Q: The target is small ribosomal subunit protein bS20 from Spirochaetales, and the binder is a 92-residue minibinder.

Target sequence: MAAKGSAEKSQRKSEARRLRNRMAKSRIRTEVRRLLELIEEKNKEKAVEAYRVCQKLLDTAARKNIIHRRTAARKKSRLIAKLKSLDA

Starting design: EAEAVRRDLRGMRSDLREIRRRIRRARREGGRRRRRSLQRALDFLEEVEDELEEDNENRGPYFGDNADLIARYDDALALWREVRAELEEAMA

The predicted pose of the binder on its target:
């Protein structure tokens, strides 16, 4: 009896969490695209600001187990390398 | 930069091999534990899919005309498809 209600409640929480995670990942993708565009434009000042947004979103997503921590670390490493290319 | 991208693609393939191992272990589990394990594998696989899609959307900035990076991306995508098929079979 209680197991059936518990399974349905668990299903709803899982679905809500999946939607929240998808929305967070979509936001990260959008902000990464913006950062790459600013780097292409050689707009270092705005690119640095955009990177900080990406960093915050990636760290938050990793902390909330939305993405694995090694995924967040890899993305930050790749993006900071691209940002530093403006100093060359 | 190329090295950072190369490292990321190698890490992605390592993640895919880990997901495959989790799927195979889950097949030996039963009931709720199997279902939970397969769902976690699906979530992880979708995370790698998102990475592959982002890389594809940003081929210029990330890969340019670097044939080695493009080949590594193609290999990762192929492995992703293999693991996805294995997961779908396990969930059927």
């Amino acid at each position: 009896m209680a197991a059936k209600g518990s399974a349905e409640k668990s299903q709803r929480k899982s679905e809500a969490r999946r939607l929240r995670n998808r929305m967070a990942k979509s936001r990260i993708r959008t902000e990464v695209r913006r950062l790459l565009e600013l780097i292409e434009e050689k707009n270092k000042e705005k690119a640095v600001e955009a990177y900080r947004v990406c960093q915050k979103l990636l760290d938050t997503a990793a902390r909330k187990n939305i993405i694995h921590r090694r995924t967040a670390a890899r993305k930050k490493s790749r993006l900071i390398a691209k940002l530093k290319s403006l100093d060359a | 930069e190329a090295e950072a991208v190369r490292r990321d693609l190698r890490g992605m393939r390592s993640d895919l091999r880990e997901i495959r191992r989790r799927i195979r272990r889950a097949r030996r589990e039963g009931g709720r534990r199997r279902r939970r394990s397969l769902q976690r594998a699906l979530d992880f696989l979708e995370e790698v899919e998102d990475e592959l899609e982002e890389d594809n959307e940003n081929r210029g900035p990330y890969f340019g005309d670097n044939a080695d990076l493009i080949a590594r991306y193609d290999d990762a995508l192929a492995l992703w498809r293999e693991v996805r098929a294995e997961l779908e079979e396990a969930m059927a």

How does the binder sit?

A: Two of its helices set acidic side chains against the target's arginines and lysines. The second helix also covers target L36, I67 and H68. All structures and mutation effects here are computed predictions, not measurements.

Q: Binder D50, on the second helix, forms salt bridges with target K25 and R29. Should I expect D50F to leave binding intact, or change it?

A: Change it, for the better, in the prediction. F50 lies against target K25, I28, R29 and I67, probably covering a nonpolar patch that aspartate suits poorly. This variant becomes the baseline, the design that further mutations build on.

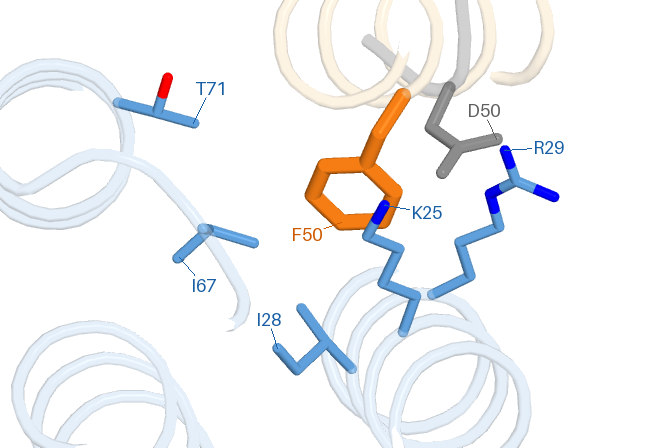
D50F beside target K25, I28, R29 and I67, with the old side chain gray, the new one orange and target residues blue. These views use one predicted model apiece and draw its polar contacts as dashes; the description keeps to bonds found in a majority of the models.

Q: Binder E47 touches target I67 and H68 and hydrogen-bonds to H68's backbone. Tell me whether E47K, with F50Q on that patch, gains or loses affinity.

A: It loses a great deal of predicted affinity. The binder cannot be placed reliably, so contacts offer no explanation.

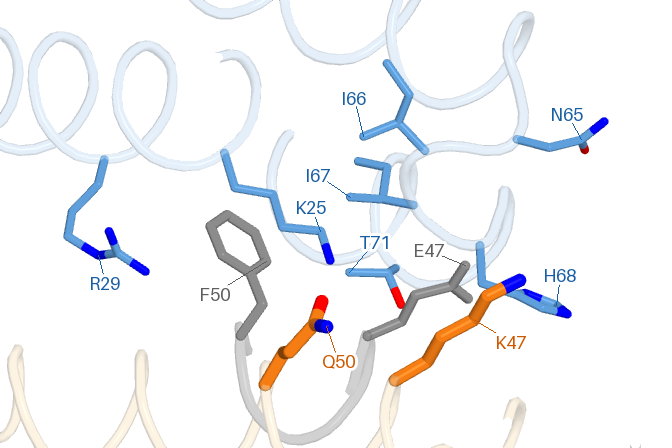
E47K and F50Q with target K25, R29, I67 and H68.

Q: Binder E1 pairs with target K82, while E46 grazes target R18 and K25. Do E1V and E46N leave the target bound more firmly than the baseline does?

A: No, about as firmly, as modelled. V1 rests on target A81 and K82, and N46 has no lasting partner. Both charges seem dispensable, and the baseline stays.

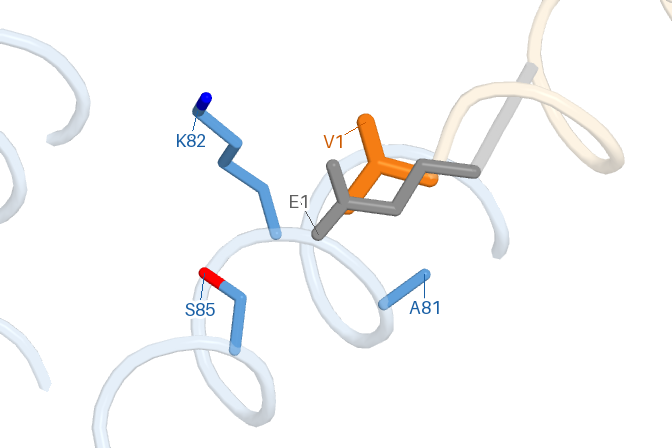
E1V with target A81, K82 and S85.

Q: Binder D55 bridges target K75 and R78, and F50 covers the I28 patch. Should I expect F50Y with D55N to change binding?

A: Yes, predicted binding is far worse. Y50 keeps target K25 and R29 but loses I28 and I67, while N55 only hydrogen-bonds to R78. The added hydroxyl, the lost charge or both could be responsible.

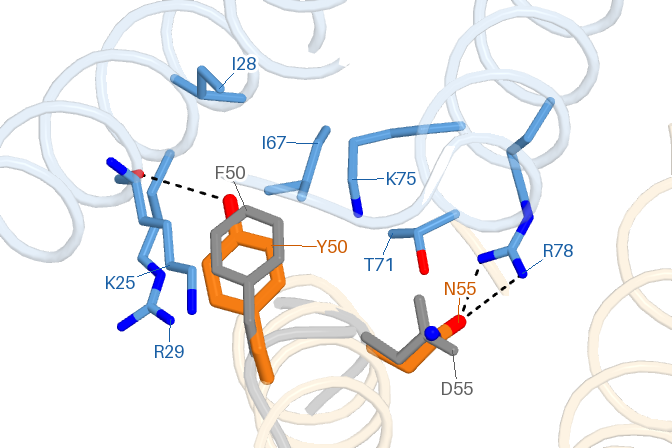
F50Y and D55N with target I28, I67, K75 and R78.

Q: Binder N58 touches target L36. Does pairing F50Y with N58H instead gain or lose affinity?

A: It loses heavily in the prediction. H58 meets target R33 and L36, while Y50 touches R29 and K75. Tyrosine leaves I28 and I67 in both variants, suggesting that its hydroxyl fits poorly, though neither isolates it.

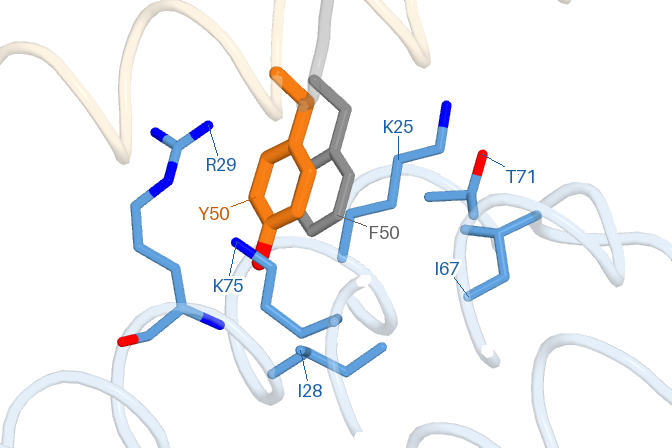
F50Y with target I28, R29, I67 and K75.

Q: Binder V5, D8 and Y62 surround target R78, with D8 also touching R74 and Y62 touching L36. Do V5W, D8I and Y62L hold the target more firmly?

A: No, far less firmly by prediction, and with no dependable placement. Disturbing the packing and D8's salt bridge around R78 is a possible cause.

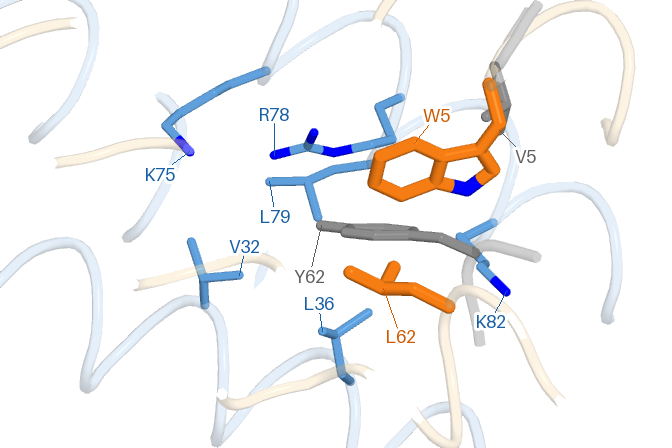
Y62L and V5W with target L36, R78 and K82.

Q: Would D8E alone, keeping that charge beside target R74 and R78, leave binding intact?

A: No, computed binding worsens. E8 keeps those contacts and adds a salt bridge to target K75, so the contacts don't explain the loss.

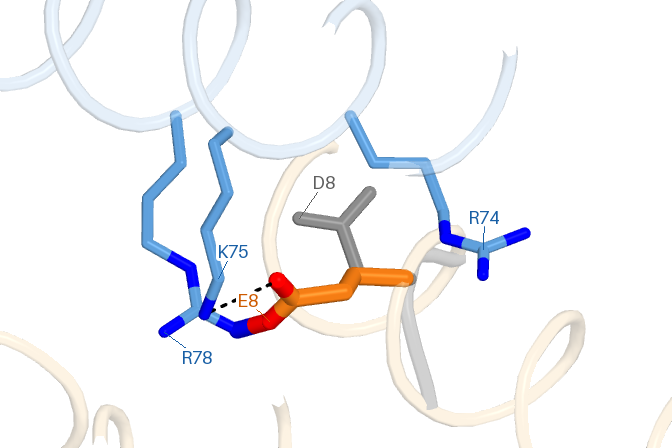
D8E with target R74, K75 and R78.

Q: Binder G11 grazes target R74, while E51 pairs with it and hydrogen-bonds to target T71. Does the G11A, E51W variant gain or lose affinity?

A: It gains a great deal of predicted affinity and becomes the baseline. A11 rests against target R74, and W51 spreads over I67, T71 and K75. Burying more surface probably helps, though the mutations' shares can't be separated.

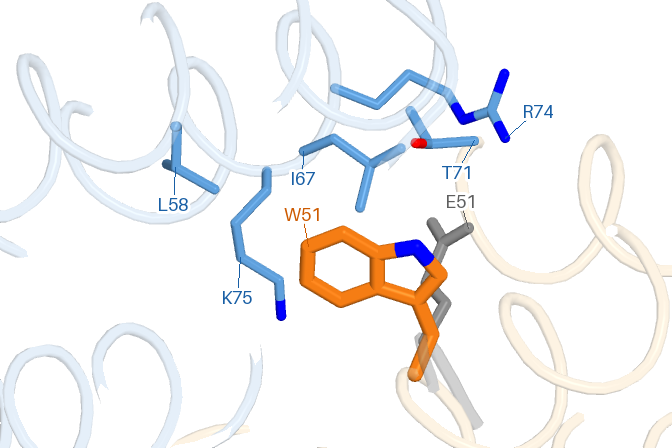
E51W with target I67, T71, R74 and K75.

Q: Binder A4 brushes target R78, F44 touches H68, and P61 meets L36 and bonds to K82 through its backbone. Do A4E, F44W and P61V give a firmer hold?

A: Yes, firmer as modelled, and all three join the baseline. E4 hydrogen-bonds to target S77 and touches R78 and A81. W44 stays on H68, and V61 meets E40 and K82, keeping the backbone bond. Binder R7 also gains hydrogen bonds to target S77 and R74's backbone. Together these may outweigh the salt bridges lost at target R70 and R74.

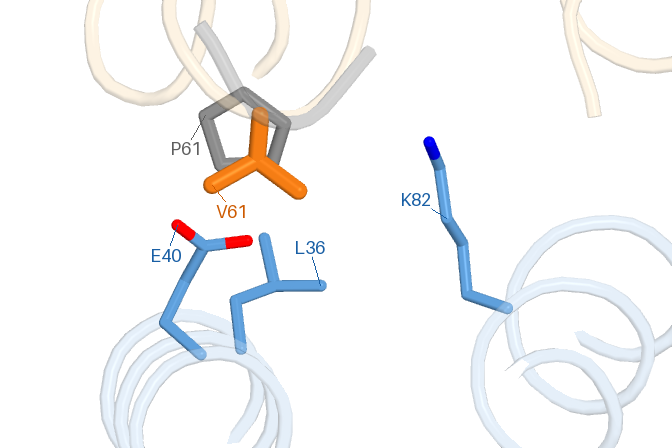
P61V with target L36, E40 and K82.

Q: Binder E47 holds the target loop at I67 and H68, and E54 pairs with target K75. Should I expect E47F with E54D to change binding?

A: Yes, much for the worse in the prediction, with no trustworthy arrangement. Phenylalanine cannot make glutamate's side-chain hydrogen bonds, which may matter, as may the shorter reach of D54.

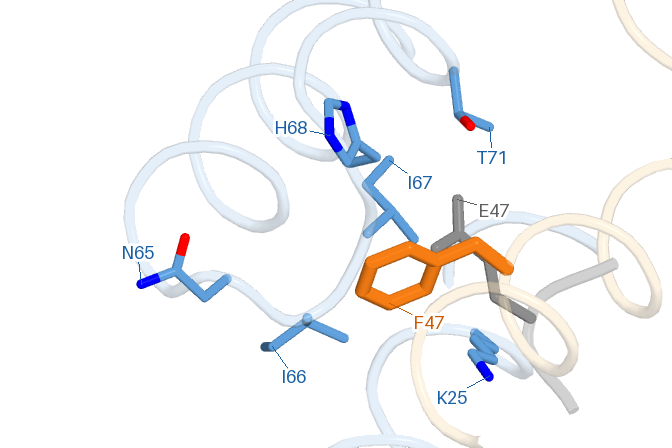
E47F with target I67, H68 and T71.

Q: Binder Q39 only skims target R17 and R18. Does Q39F gain or lose affinity?

A: Neither; predicted affinity is about unchanged, and the baseline stays. F39 finds no stable partner, probably because it lies at the rim.

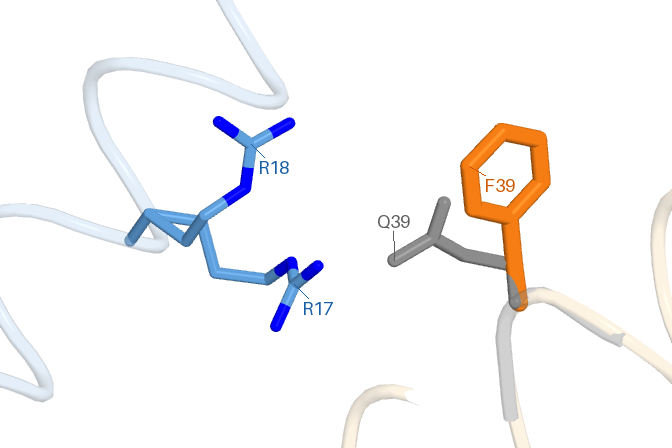
Q39F with target R17 and R18.

Q: Binder N58 still rests on target L36. I'm curious whether N58D binds more firmly.

A: No, far less firmly, as computed. D58 keeps L36 and gains a salt bridge to target R33, while binder R7 loses its bond to target R74's backbone. These contacts hardly explain so large a drop; partly burying a charge might.

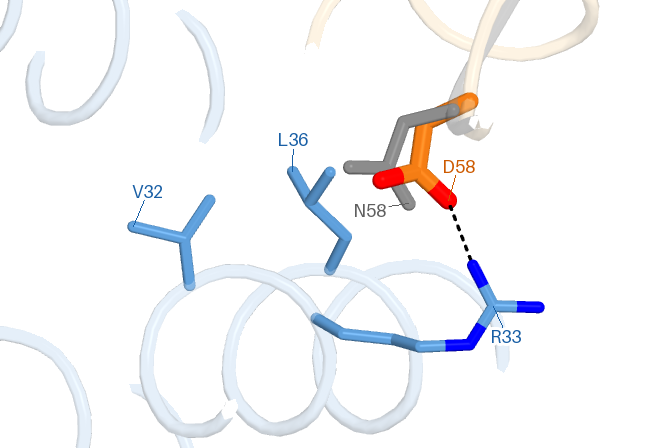
N58D with target V32, R33 and L36.

Q: Binder D15 pairs with target R74, and W44 leans on target H68. Would D15Y with W44Q leave binding intact?

A: No, modelled binding is far worse. Y15 reaches H68, but Q44 disengages and binder R7 loses its hydrogen bonds to the target. The tyrosine apparently cannot make up for the lost interactions.

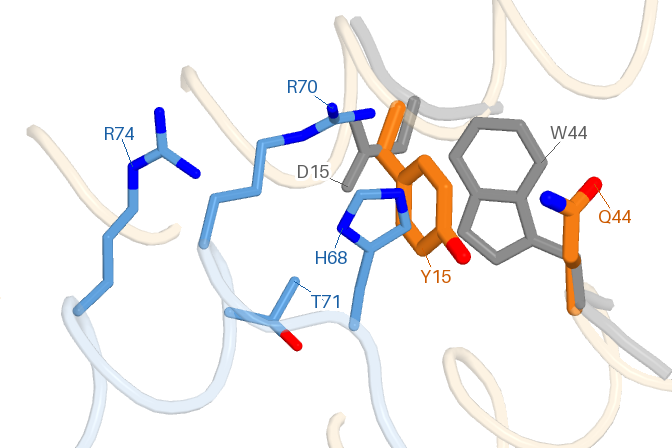
D15Y and W44Q with target H68 and R74.

Q: Binder V5 touches target R78, and E47 bonds to both the backbone and side chain of target H68. Tell me whether V5I with E47D gains or loses affinity.

A: It loses much predicted affinity. I5 still touches R78. D47 keeps the backbone bond but trades H68's side chain for target T71, and binder R7's hydrogen bonds disappear. The shorter acid may shift the binder, though V5I could contribute.

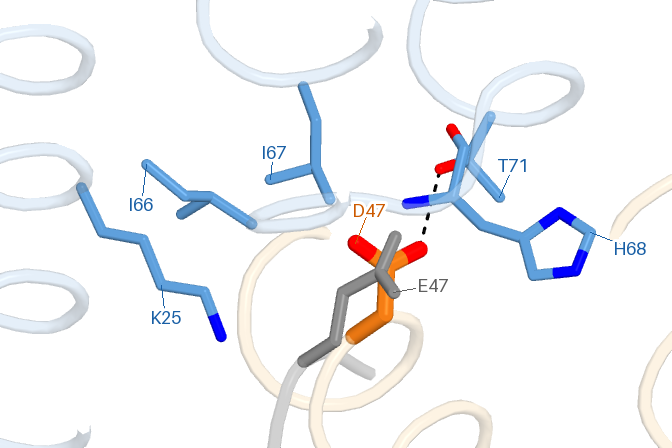
E47D with target I67, H68 and T71.

Q: Binder L42 grazes target R18, E53 pairs with R29, and D55 with K75 and R78. Do L42V, E53V and D55S tighten the hold?

A: No, the predicted hold is far weaker. V42 and V53 only brush target R18 and R29 respectively, and S55 hydrogen-bonds to R78. Removing two acids from such a basic surface is a likely cost.

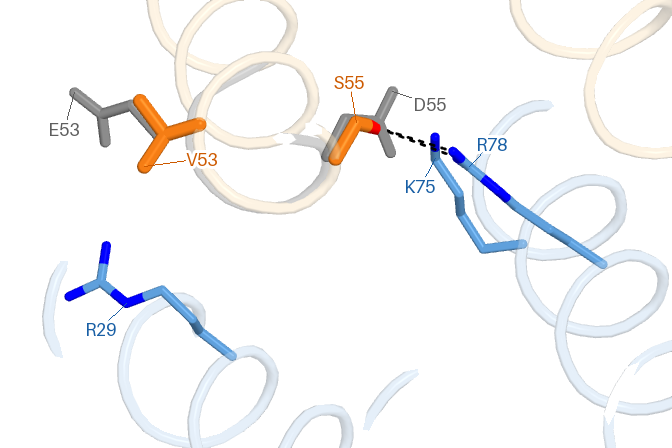
D55S and E53V with target R29, K75 and R78.

Q: Binder E53 pairs with target R29, N58 touches L36, and V61 meets E40 and K82. Should I expect E53M, N58G and V61Y to change binding?

A: Yes, much for the worse, by prediction. Y61 touches target L36 and hydrogen-bonds to E40, but M53 and G58 lose contact. Those losses probably dominate, and glycine may also loosen the helix.

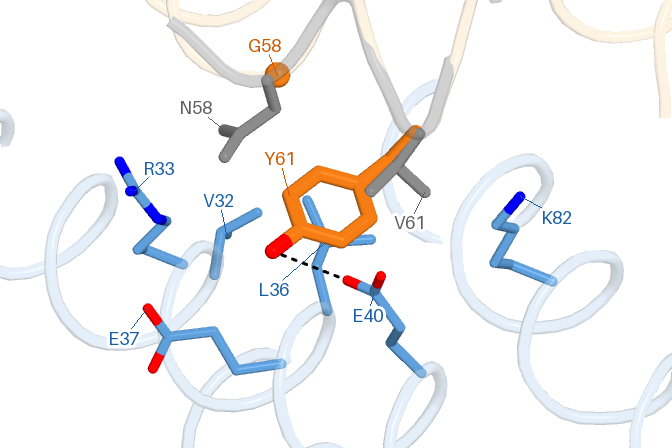
V61Y and N58G with target L36, E40 and K82.

Q: Binder R7 bonds to target R74 and S77, F50 covers K25, I28 and R29, and Y62 touches L36 and R78 and bonds to K75. Does the R7E, F50L, Y62E variant gain or lose affinity?

A: Computed affinity falls sharply. E7 disengages, L50 misses target I28, and E62 forms salt bridges with R78 and K82. Extra charge pairs seem a poor substitute for the lost packing and hydrogen bonds.

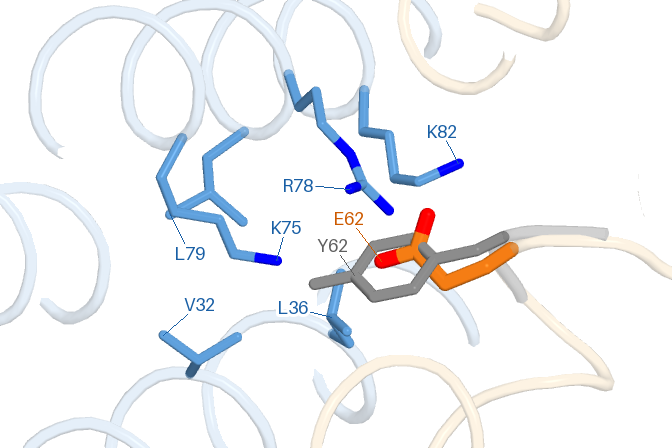
Y62E with target L36, K75, R78 and K82.

Q: Which design comes out best?

A: The one carrying A4E, G11A, F44W, D50F, E51W and P61V. It is predicted to bind far better than the start, with a confidently modelled interface.

Final sequence: EAEEVRRDLRAMRSDLREIRRRIRRARREGGRRRRRSLQRALDWLEEVEFWLEEDNENRGVYFGDNADLIARYDDALALWREVRAELEEAMA

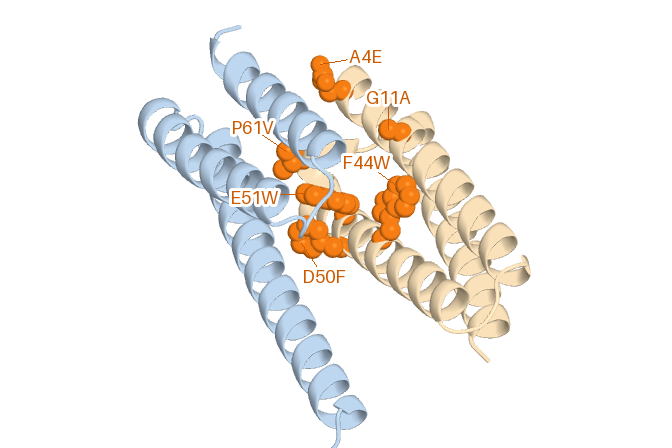
The final complex, with the target pale blue, the binder pale orange and side chains that differ from the start as orange spheres.

Q: What does this target want from a binder?

A: The predictions favor aromatic packing surrounded by acids. On the binder's second helix, F50 covers target K25, I28 and R29, and is the only gain traced to a single mutation. W51 on target I67, T71 and K75, W44 on H68, and V61 on E40 and K82 each arrive as part of a favorable combination.

They also favor keeping binder E47 for hydrogen bonds to target H68, neutral N58 and aromatic Y62 against target L36, and the acids at 53 to 55 facing target R29, K75 and R78. On the first helix, binder E4, V5, R7, D8, A11 and D15 line the target from R74 to A81.

The predictions disfavor lengthening D8 or making N58 acidic, although each adds a salt bridge, so charge matching alone is a poor guide. Every combination that replaces E47 or F50 fares far worse, while the nonpolar side chains tried at rim positions 1 and 39 bring no evident benefit.